# Side-chain swaps in a minibinder against a DinB family protein

The target is a DinB family protein from Bacillaceae.

Target sequence: MNQTKLFQETLFHEMEVAVRTIKGLLEKVEESQWEYKPANNMRTLKELAQHLVAIPRTDLAILKESSEEEVHRLNNEIEGLNGYRELSDELEAGLSLLKDYMGNLDDETFLTKKTKAFYAEEGATQIQWLTEILTHMFHHRAQLFNYLKQLGQPVNMFDLY

Starting binder sequence: SPYYDEDYNDFLKKKNKLFEIYFDFYYKENYGGLGVSEKEYKDIYLKQYIKFLIFIVRLVDIKYGDDGDEELKKYFFDKALKDLLN

A model of the two together, with the target as the first chain:
């Protein structure tokens, strides 16, 4: 197996773990809990979940050099998502788009092509973008897990594997 | 990034600094004194970077999943460390 395909397989394996475990955590949210916020300056659980499930689609748009205006419209659409089913469907759709995009890149393009976010001074390679998307998802998964613990949901390490 | 929260931006800065420290040590320990090509060096670097990111994710998971069970915590830590070093 060539080394570039191994890098991609490793990263997408971890992303599939992230998606599966995020969906498992979201499924535990009760109807009364969506408006929970730990503090006035923090997202509600609903807002956090919307942001989290949108990461693959939104970060893909950004790495493809979409304008700030286009990304803003996408974020407005995400704010319309309600409940486990819509959030889960968005996450799966975003993962599929990201896998299709990255999987269709040849090895040189994946390793070396730089694209620049509208807010950045410098570009990042496609492999750098994929690693950043993965860690971004895990960051917000950690927040989601912590919200559920604060709400008294029975969650533990095995919900993150 | 204005689309990342401040805690995540801080994490990004710290992880890169920690990786460079880890990689300098890893490289000396495993490849010190060997003549590797530029291509081989980049492949080693990228492989370790990916493994290091996954390791950091596992450490965060252990921190938040900690129920005071020291044996379970050690189990997950040992597994994460083994995956990083192999």
């Amino acid at each position: 197996m060539n080394q570039t395909k191994l890098f991609q397989e490793t990263l997408f394996h971890e992303m599939e773990v992230a998606v599966r475990t995020i969906k498992g955590l979201l499924e535990k949210v009760e109807e009364s809990q969506w408006e929970y916020k730990p503090a006035n300056n923090m997202r509600t659980l609903k807002e956090l979940a919307q942001h989290l499930v949108a990461i693959p689609r939104t970060d893909l748009a950004i790495l493809k050099e979409s304008s700030e205006e286009e990304v803003h419209r996408l974020n407005n659409e995400i704010e319309g998502l309600n409940g486990y089913r819509e959030l889960s469907d968005e996450l799966e759709a975003g993962l599929s788009l990201l896998k299709d995009y990255m999987g269709n890149l040849d090895d040189e393009t994946f390793l070396t092509k730089k694209t620049k976010a509208f807010y950045a001074e410098e570009g990042a390679t496609q492999i750098q973008w994929l690693t950043e998307i993965l860690t971004h998802m895990f960051h917000h998964r950690a927040q989601l897990f912590n919200y559920l613990k604060q709400l008294g949901q029975p969650v533990n390490m095995f919900d993150l594997y | 990034s204005p689309y990342y929260d401040e805690d995540y931006n801080d994490f990004l800065k710290k992880k890169n600094k920690l990786f460079e420290i880890y990689f300098d040590f890893y490289y000396k320990e495993n490849y010190g004194g060997l003549g590797v090509s530029e291509k081989e060096y980049k492949d080693i670097y990228l492989k370790q970077y990916i493994k290091f990111l996954i390791f950091i994710v596992r450490l965060v998971d252990i921190k938040y999943g900690d129920d005071g069970d020291e044996e379970l915590k050690k189990y997950f830590f040992d597994k994460a460390l083994k995956d990083l070093l192999n």

All structures and outcomes here come from computation, not from experiment.

## The middle of the interface

Candidate 1 swaps R to K at binder position 58 and L to F at 72. In the starting design, our first incumbent, R58 forms a salt bridge with target E14 and rests against target Y161, while L72 meets target F158. Is binding increased, decreased or unchanged?

Prediction: Greatly decreased, so the incumbent stays. The binder cannot be placed reliably on the target, which leaves no contacts to explain the loss or tell the swaps apart.

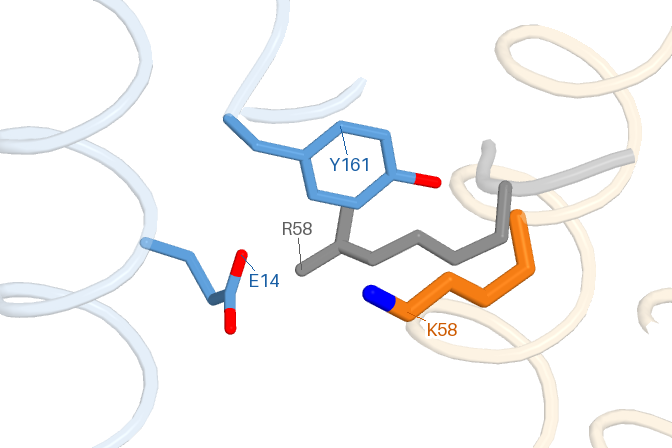
R to K at binder position 58, with the old side chain in gray, the new one in orange, and target E14 and Y161 in blue. Here and below, any dashes link polar atoms that lie close in one sampled model; the text goes by what most predictions agree on, which may be fewer bonds.

Candidate 2 swaps Y to M at position 49 and D to T at 66. Y49 only grazes target T131, as D66 does target K149. Is the pair favourable or unfavourable for binding?

Prediction: Strongly favourable, and this becomes the incumbent. M49 settles against target T131, while T66 has no lasting partner. Binder G65 gains a backbone-to-backbone hydrogen bond with target M157, though binder Y8 loses some hydrogen bonding. Flexible methionine may fit better, or threonine may reposition the neighbouring backbone; neither swap can take sole credit.

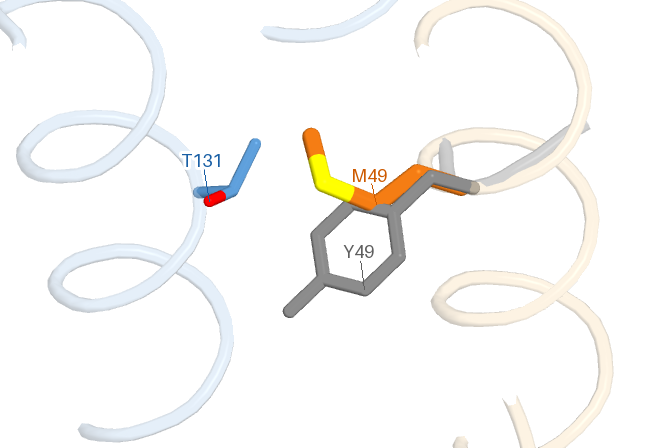
Y to M at binder position 49, beside target T131.

Candidate 3 swaps I to F at position 54 and D to T at 61, both in the binder's second helix. I54 lies against target E14; D61 forms a salt bridge with target R141 and touches target M157 and L160. Is this a downgrade from the incumbent?

Prediction: Yes, a downgrade, and it is dropped. The binder shifts, with F54 meeting target L6, F7 and T10, and T61 only skimming the surface. The lost salt bridge and the bulkier ring are both plausible causes.

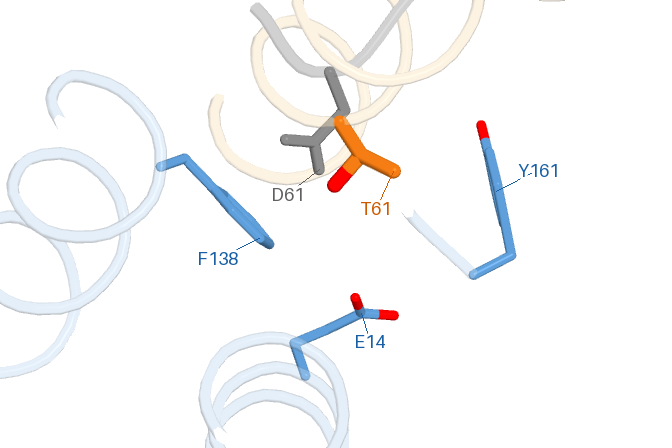
D to T at binder position 61 near target E14, F138 and Y161, with the old binder overlaid on the new pose.

Candidate 4 swaps I to G at position 54 and D to N at 61, again replacing the partners of target E14 and R141. Should it count as a gain-of-binding variant?

Prediction: No, it loses binding heavily and is set aside. In a shifted pose, G54 hardly reaches target F7 and N61 leans on target F138. Asparagine is close to aspartate in size but uncharged, so it cannot keep the salt bridge. Glycine gives up side-chain packing and may also loosen the helix.

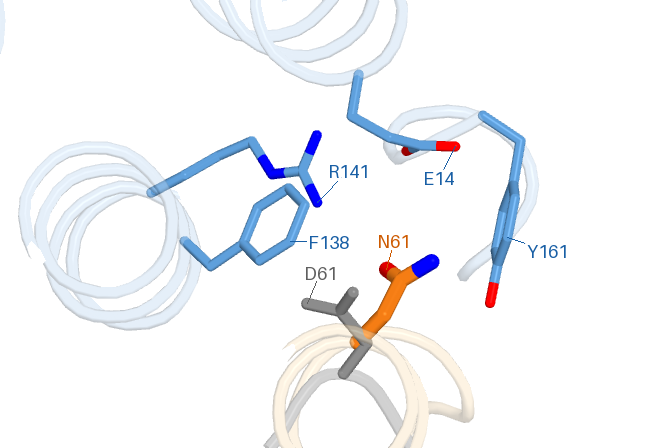
D to N at binder position 61 near target E14, F138, R141 and Y161, with the old binder overlaid on the new pose.

Candidate 5 swaps L to G at position 12 and I to A at 54. L12 brushes target T135, and I54 sits against target E14. Briefly, what does this do to binding?

Prediction: Impairs it severely, and the incumbent holds. No dependable pose emerges, so contacts offer no explanation. Glycine could destabilise the binder's first helix, and alanine could leave a gap where isoleucine sat.

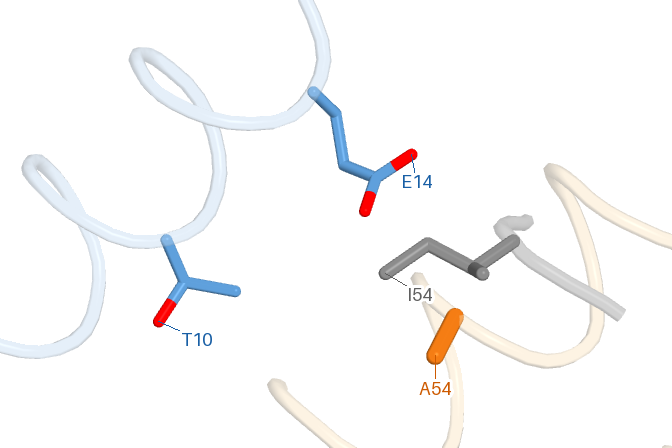
I to A at binder position 54, with target T10 and E14.

Candidate 6 swaps D to L at position 61 and F to K at 76. D61 pairs with target R141, and both old residues touch target M157. Does binding rise, fall or stay level?

Prediction: It falls, so neither swap is kept. The binder moves, L61 meets target F138, and K76 only just reaches target Y161. Losing a charge pair may hurt, as may placing a charge beside a largely nonpolar patch.

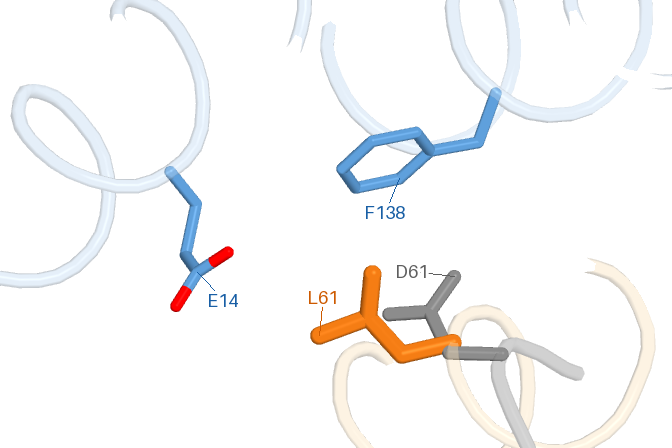
D to L at binder position 61 near target E14 and F138, with the old binder overlaid on the new pose.

Candidate 7 swaps L to N at position 46 and L to S at 53. L46 contacts target F7 and I127, and L53 contacts target T131 and L134. Are these swaps favourable or unfavourable?

Prediction: Favourable, and both pass into the new incumbent. N46 keeps the same partners, while S53 makes only glancing contact. Further away, binder D5 gains a hydrogen bond to target H51, and binder D7 bonds to target H139 and Q143. A smaller residue at 53 may let the binder seat differently, though its effect is not isolated.

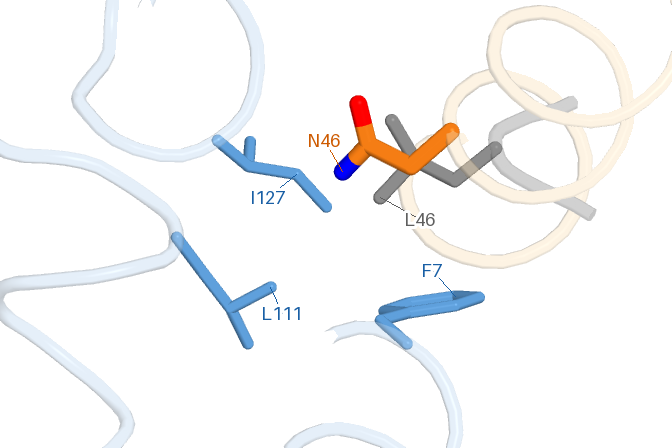
L to N at binder position 46, with target F7, L111 and I127.

## The binder's N-terminal region and second helix

Candidate 8 swaps P to F at position 2 and K to L at 15. Neither old residue has a steady partner on the target. Should we consider this a downgrade?

Prediction: No, essentially a lateral move, and it is not adopted. F2 grazes target H51 and N75, L15 rests on target T135, and binder Y8 loses its hydrogen bond to the backbone of target H136. Small gains and losses may cancel.

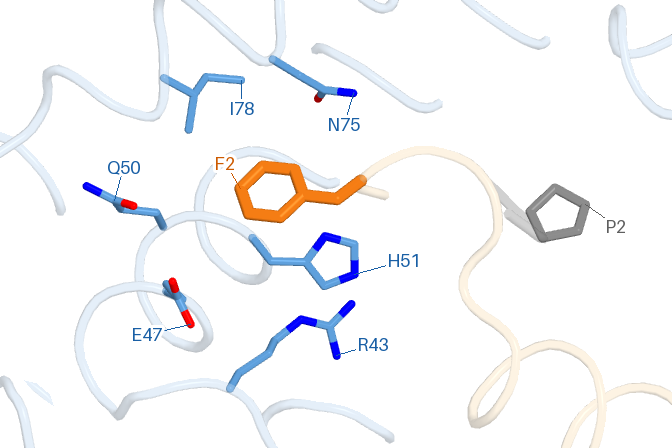
P to F at binder position 2 near target R43, H51 and N75, with the old binder overlaid on the new pose.

Candidate 9 swaps P to I at position 2 and Y to N at 64. P2 has no regular contact; Y64 lies across target A142, F145 and N146, and its backbone hydrogen-bonds to target K149. Is this a gain-of-binding variant?

Prediction: No, binding is neutral, and the incumbent remains. I2 finds no partner, while N64 retains target F145 and the bond to K149. A backbone bond needs no particular side chain, which may be why the ring is dispensable.

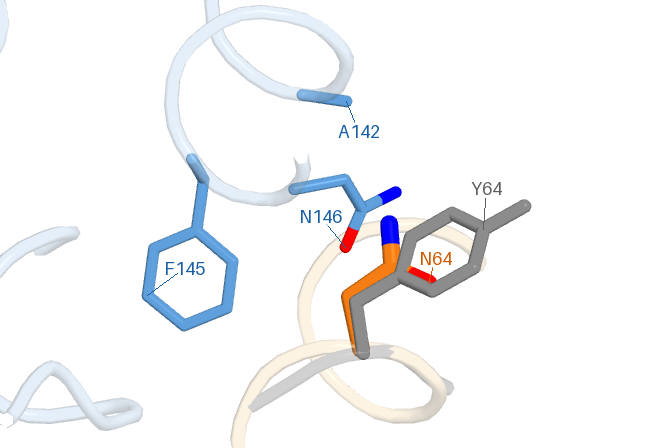
Y to N at binder position 64, with target A142, F145 and N146.

Candidate 10 swaps D to W at position 5 and F to M at 76. D5 forms a salt bridge with target R43 and hydrogen bonds with target H51, H136 and H140; F76 touches target M157 and Y161. In short, what is the effect on binding?

Prediction: No appreciable effect, so the incumbent stays. W5 lies against target I62 and Y119, and M76 keeps target M157. New nonpolar contact may offset the lost polar network, or that network may contribute little.

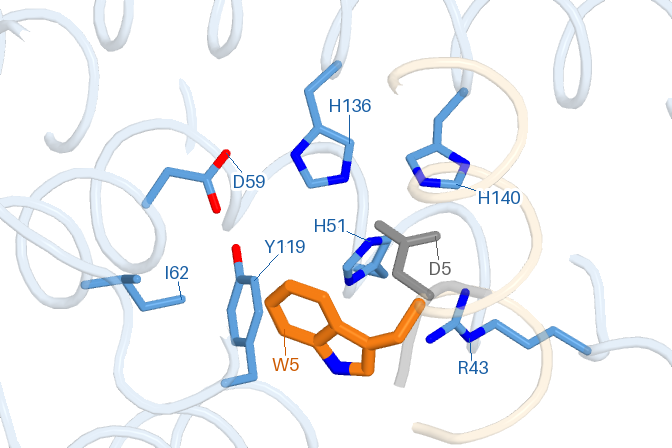
D to W at binder position 5, with target R43, H51, I62, Y119, H136 and H140.

Candidate 11 swaps I to V at position 50 and R to K at 58. I50 nestles among target F7, L11 and I127, and R58 pairs with target E14. Is binding increased, decreased or unchanged?

Prediction: About unchanged, and the swaps are not kept. V50 reaches the same hydrophobic patch, and K58 keeps the salt bridge while touching target Y161. Both preserve the original chemistry. This casts suspicion on F72 in candidate 1, although the surrounding sequence differs.

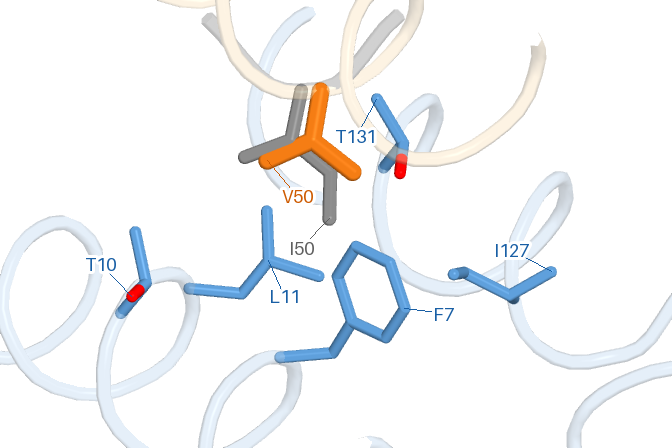
I to V at binder position 50, with target F7, L11 and I127.

Candidate 12 swaps D to T at position 7 and D to E at 67. D7 hydrogen-bonds to target H139 and Q143, and D67 forms a salt bridge with target K149. Is the change favourable or unfavourable?

Prediction: Neither; it looks neutral, and the incumbent holds. E67 preserves the salt bridge, while T7 merely brushes target H139. The lost hydrogen bonds may be worth little more than bonds to water.

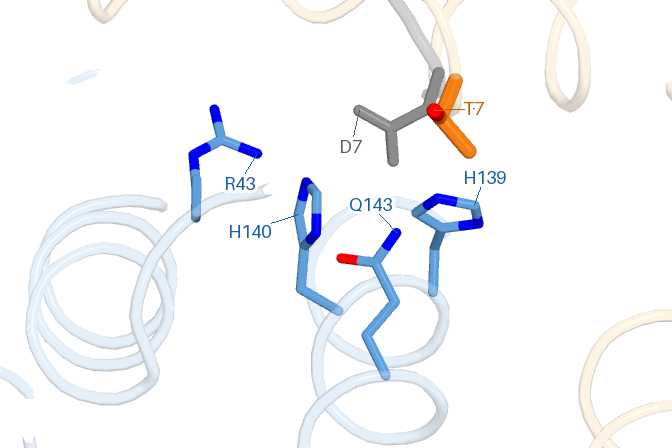
D to T at binder position 7, with target R43, H139, H140 and Q143.

Candidate 13 swaps D to Q at position 7 and Y to I at 64. D7 bonds to target H139 and Q143, and Y64 covers target A142, F145 and N146. Is this a step down from the incumbent?

Prediction: No, a step sideways, and it goes no further. Q7 scarcely reaches target Q143. I64 contacts target A142, F145 and L160 and keeps the backbone bond to K149, suggesting that an aliphatic side chain can stand in for the ring.

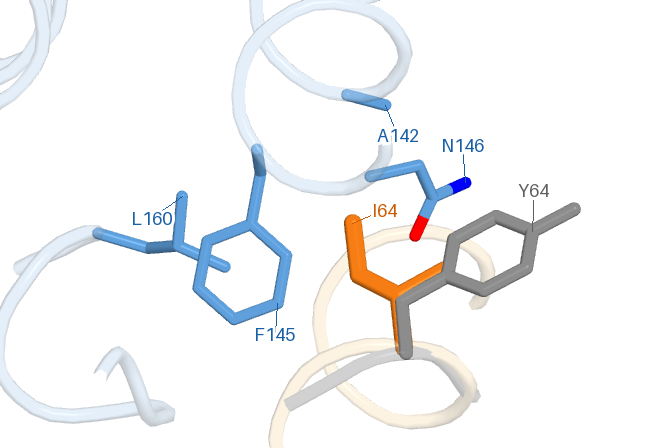
Y to I at binder position 64, with target A142, F145, N146 and L160.

## Around target E132, H136 and F7

Candidate 14 swaps Y to N at position 8 and D to E at 61. Y8 lies along target T135, H136 and H139, hydrogen-bonding to T135 and the backbone of E132 and H136. Binder D61 pairs with target R141. Does this variant gain binding?

Prediction: No, binding is neutral, and the incumbent stays. N8 still touches target H136 and H139 but lacks the hydrogen bonds. E61 keeps the salt bridge and adds a hydrogen bond to target Y161. Set beside the T, N and L variants, this suggests that negative charge matters at 61, though each came with another swap.

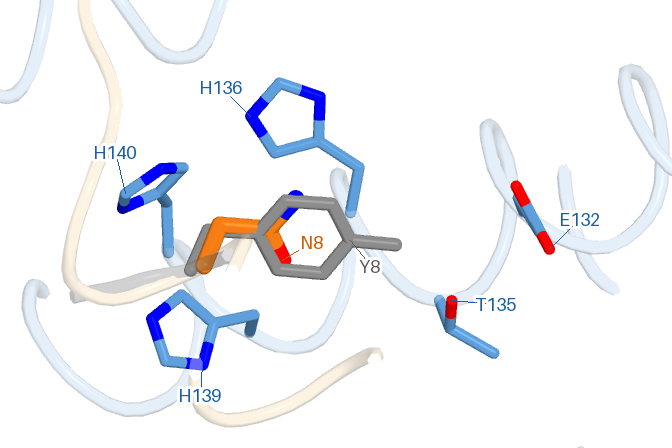
Y to N at binder position 8, with target E132, T135, H136 and H139.

Candidate 15 swaps M to Y at position 49 and I to V at 62. M49 contacts target I127, Q128 and T131, and binder I62 grazes target M157. Briefly, what happens to binding?

Prediction: No real change, so neither swap is retained. Y49 touches target T131 and hydrogen-bonds to target E132, while V62 remains marginal. Since tyrosine returns without evident cost, candidate 2 may owe more to T66, although the binder has changed since then.

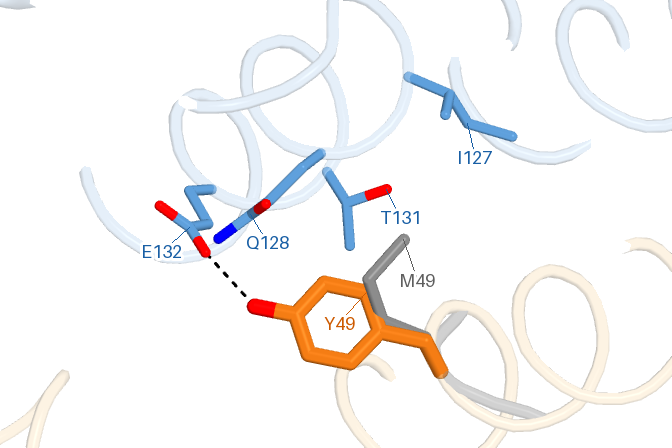
M to Y at binder position 49, with target I127, Q128, T131 and E132.

Candidate 16 swaps D to T at position 5 and L to K at 12. D5 engages target R43 and the nearby histidines, and L12 rests on target E132. Does binding increase, decrease or hold?

Prediction: It holds, as does the incumbent. T5 has no lasting contact, K12 stays against target E132, and binder K15 gains a salt bridge to that glutamate. The new pairing may compensate, or D5 may matter less than its contacts imply.

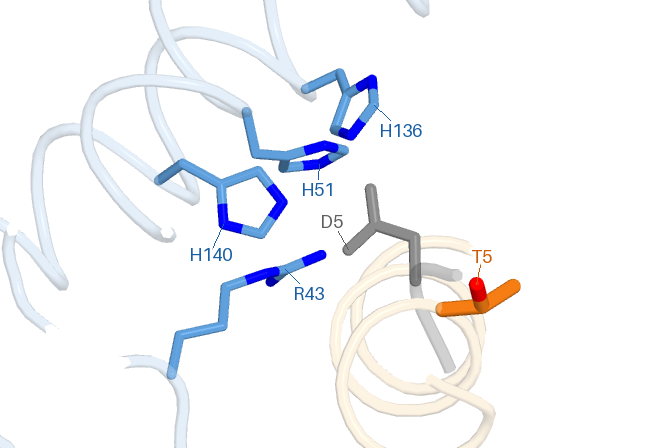
D to T at binder position 5, with target R43, H51, H136 and H140.

Candidate 17 swaps D to G at position 43 and F to S at 76. Binder D43 skims target Q3 and F7, and F76 lies against target M157 and Y161. Is this favourable or unfavourable for binding?

Prediction: Neither; it looks neutral and is not adopted. G43 stays peripheral, and S76 hardly reaches target M157. The ring at 76 seems optional, so candidate 6 more likely suffers from losing D61 or from introducing lysine.

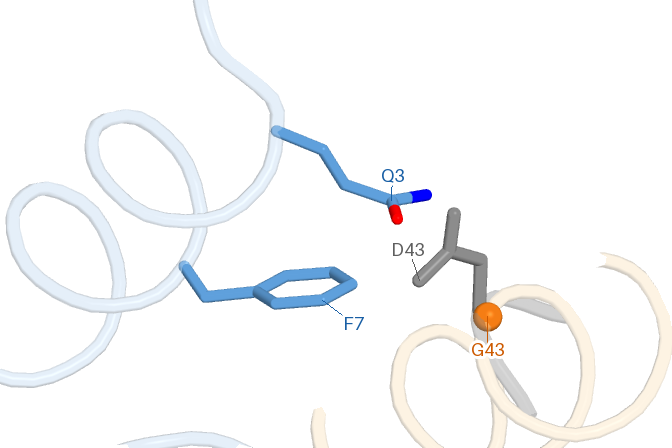
D to G at binder position 43, with target Q3 and F7.

## The whole interface

The best design is candidate 7, predicted to bind far better than the start. It carries M49 and T66 from candidate 2, together with N46 and S53.

Final binder sequence: SPYYDEDYNDFLKKKNKLFEIYFDFYYKENYGGLGVSEKEYKDIYNKQMIKFSIFIVRLVDIKYGTDGDEELKKYFFDKALKDLLN

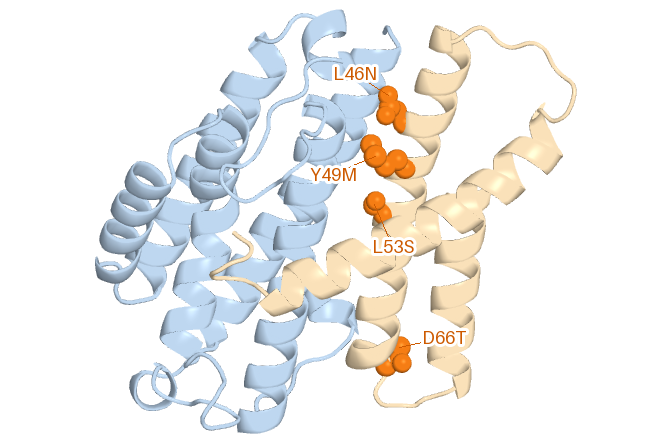
The final complex, with the target in pale blue, the binder in pale orange and the side chains that differ from the start as orange spheres.

The predictions favour a binder anchored by its second helix. The strongest hints, all from paired swaps, point to an acidic side chain at position 61 facing target R141, and to isoleucine at 54 beside target E14. Conservative swaps preserve the other main contacts: a branched hydrophobic residue at 50 against target F7, L11 and I127, a positive charge at 58 for target E14, and a negative one at 67 for target K149. The predictions also favour N46 with S53, and M49 with T66, though tyrosine serves at 49 in the final setting.

Binder positions 5, 7, 8 and 64 make appealing contacts yet tolerate replacement, and 76 accepts methionine or serine. The changes to avoid are those that accompany predicted losses: removing the charge at 61, and shrinking 54 or making it aromatic. Glycine at 12, phenylalanine at 72 and lysine at 76 also warrant caution.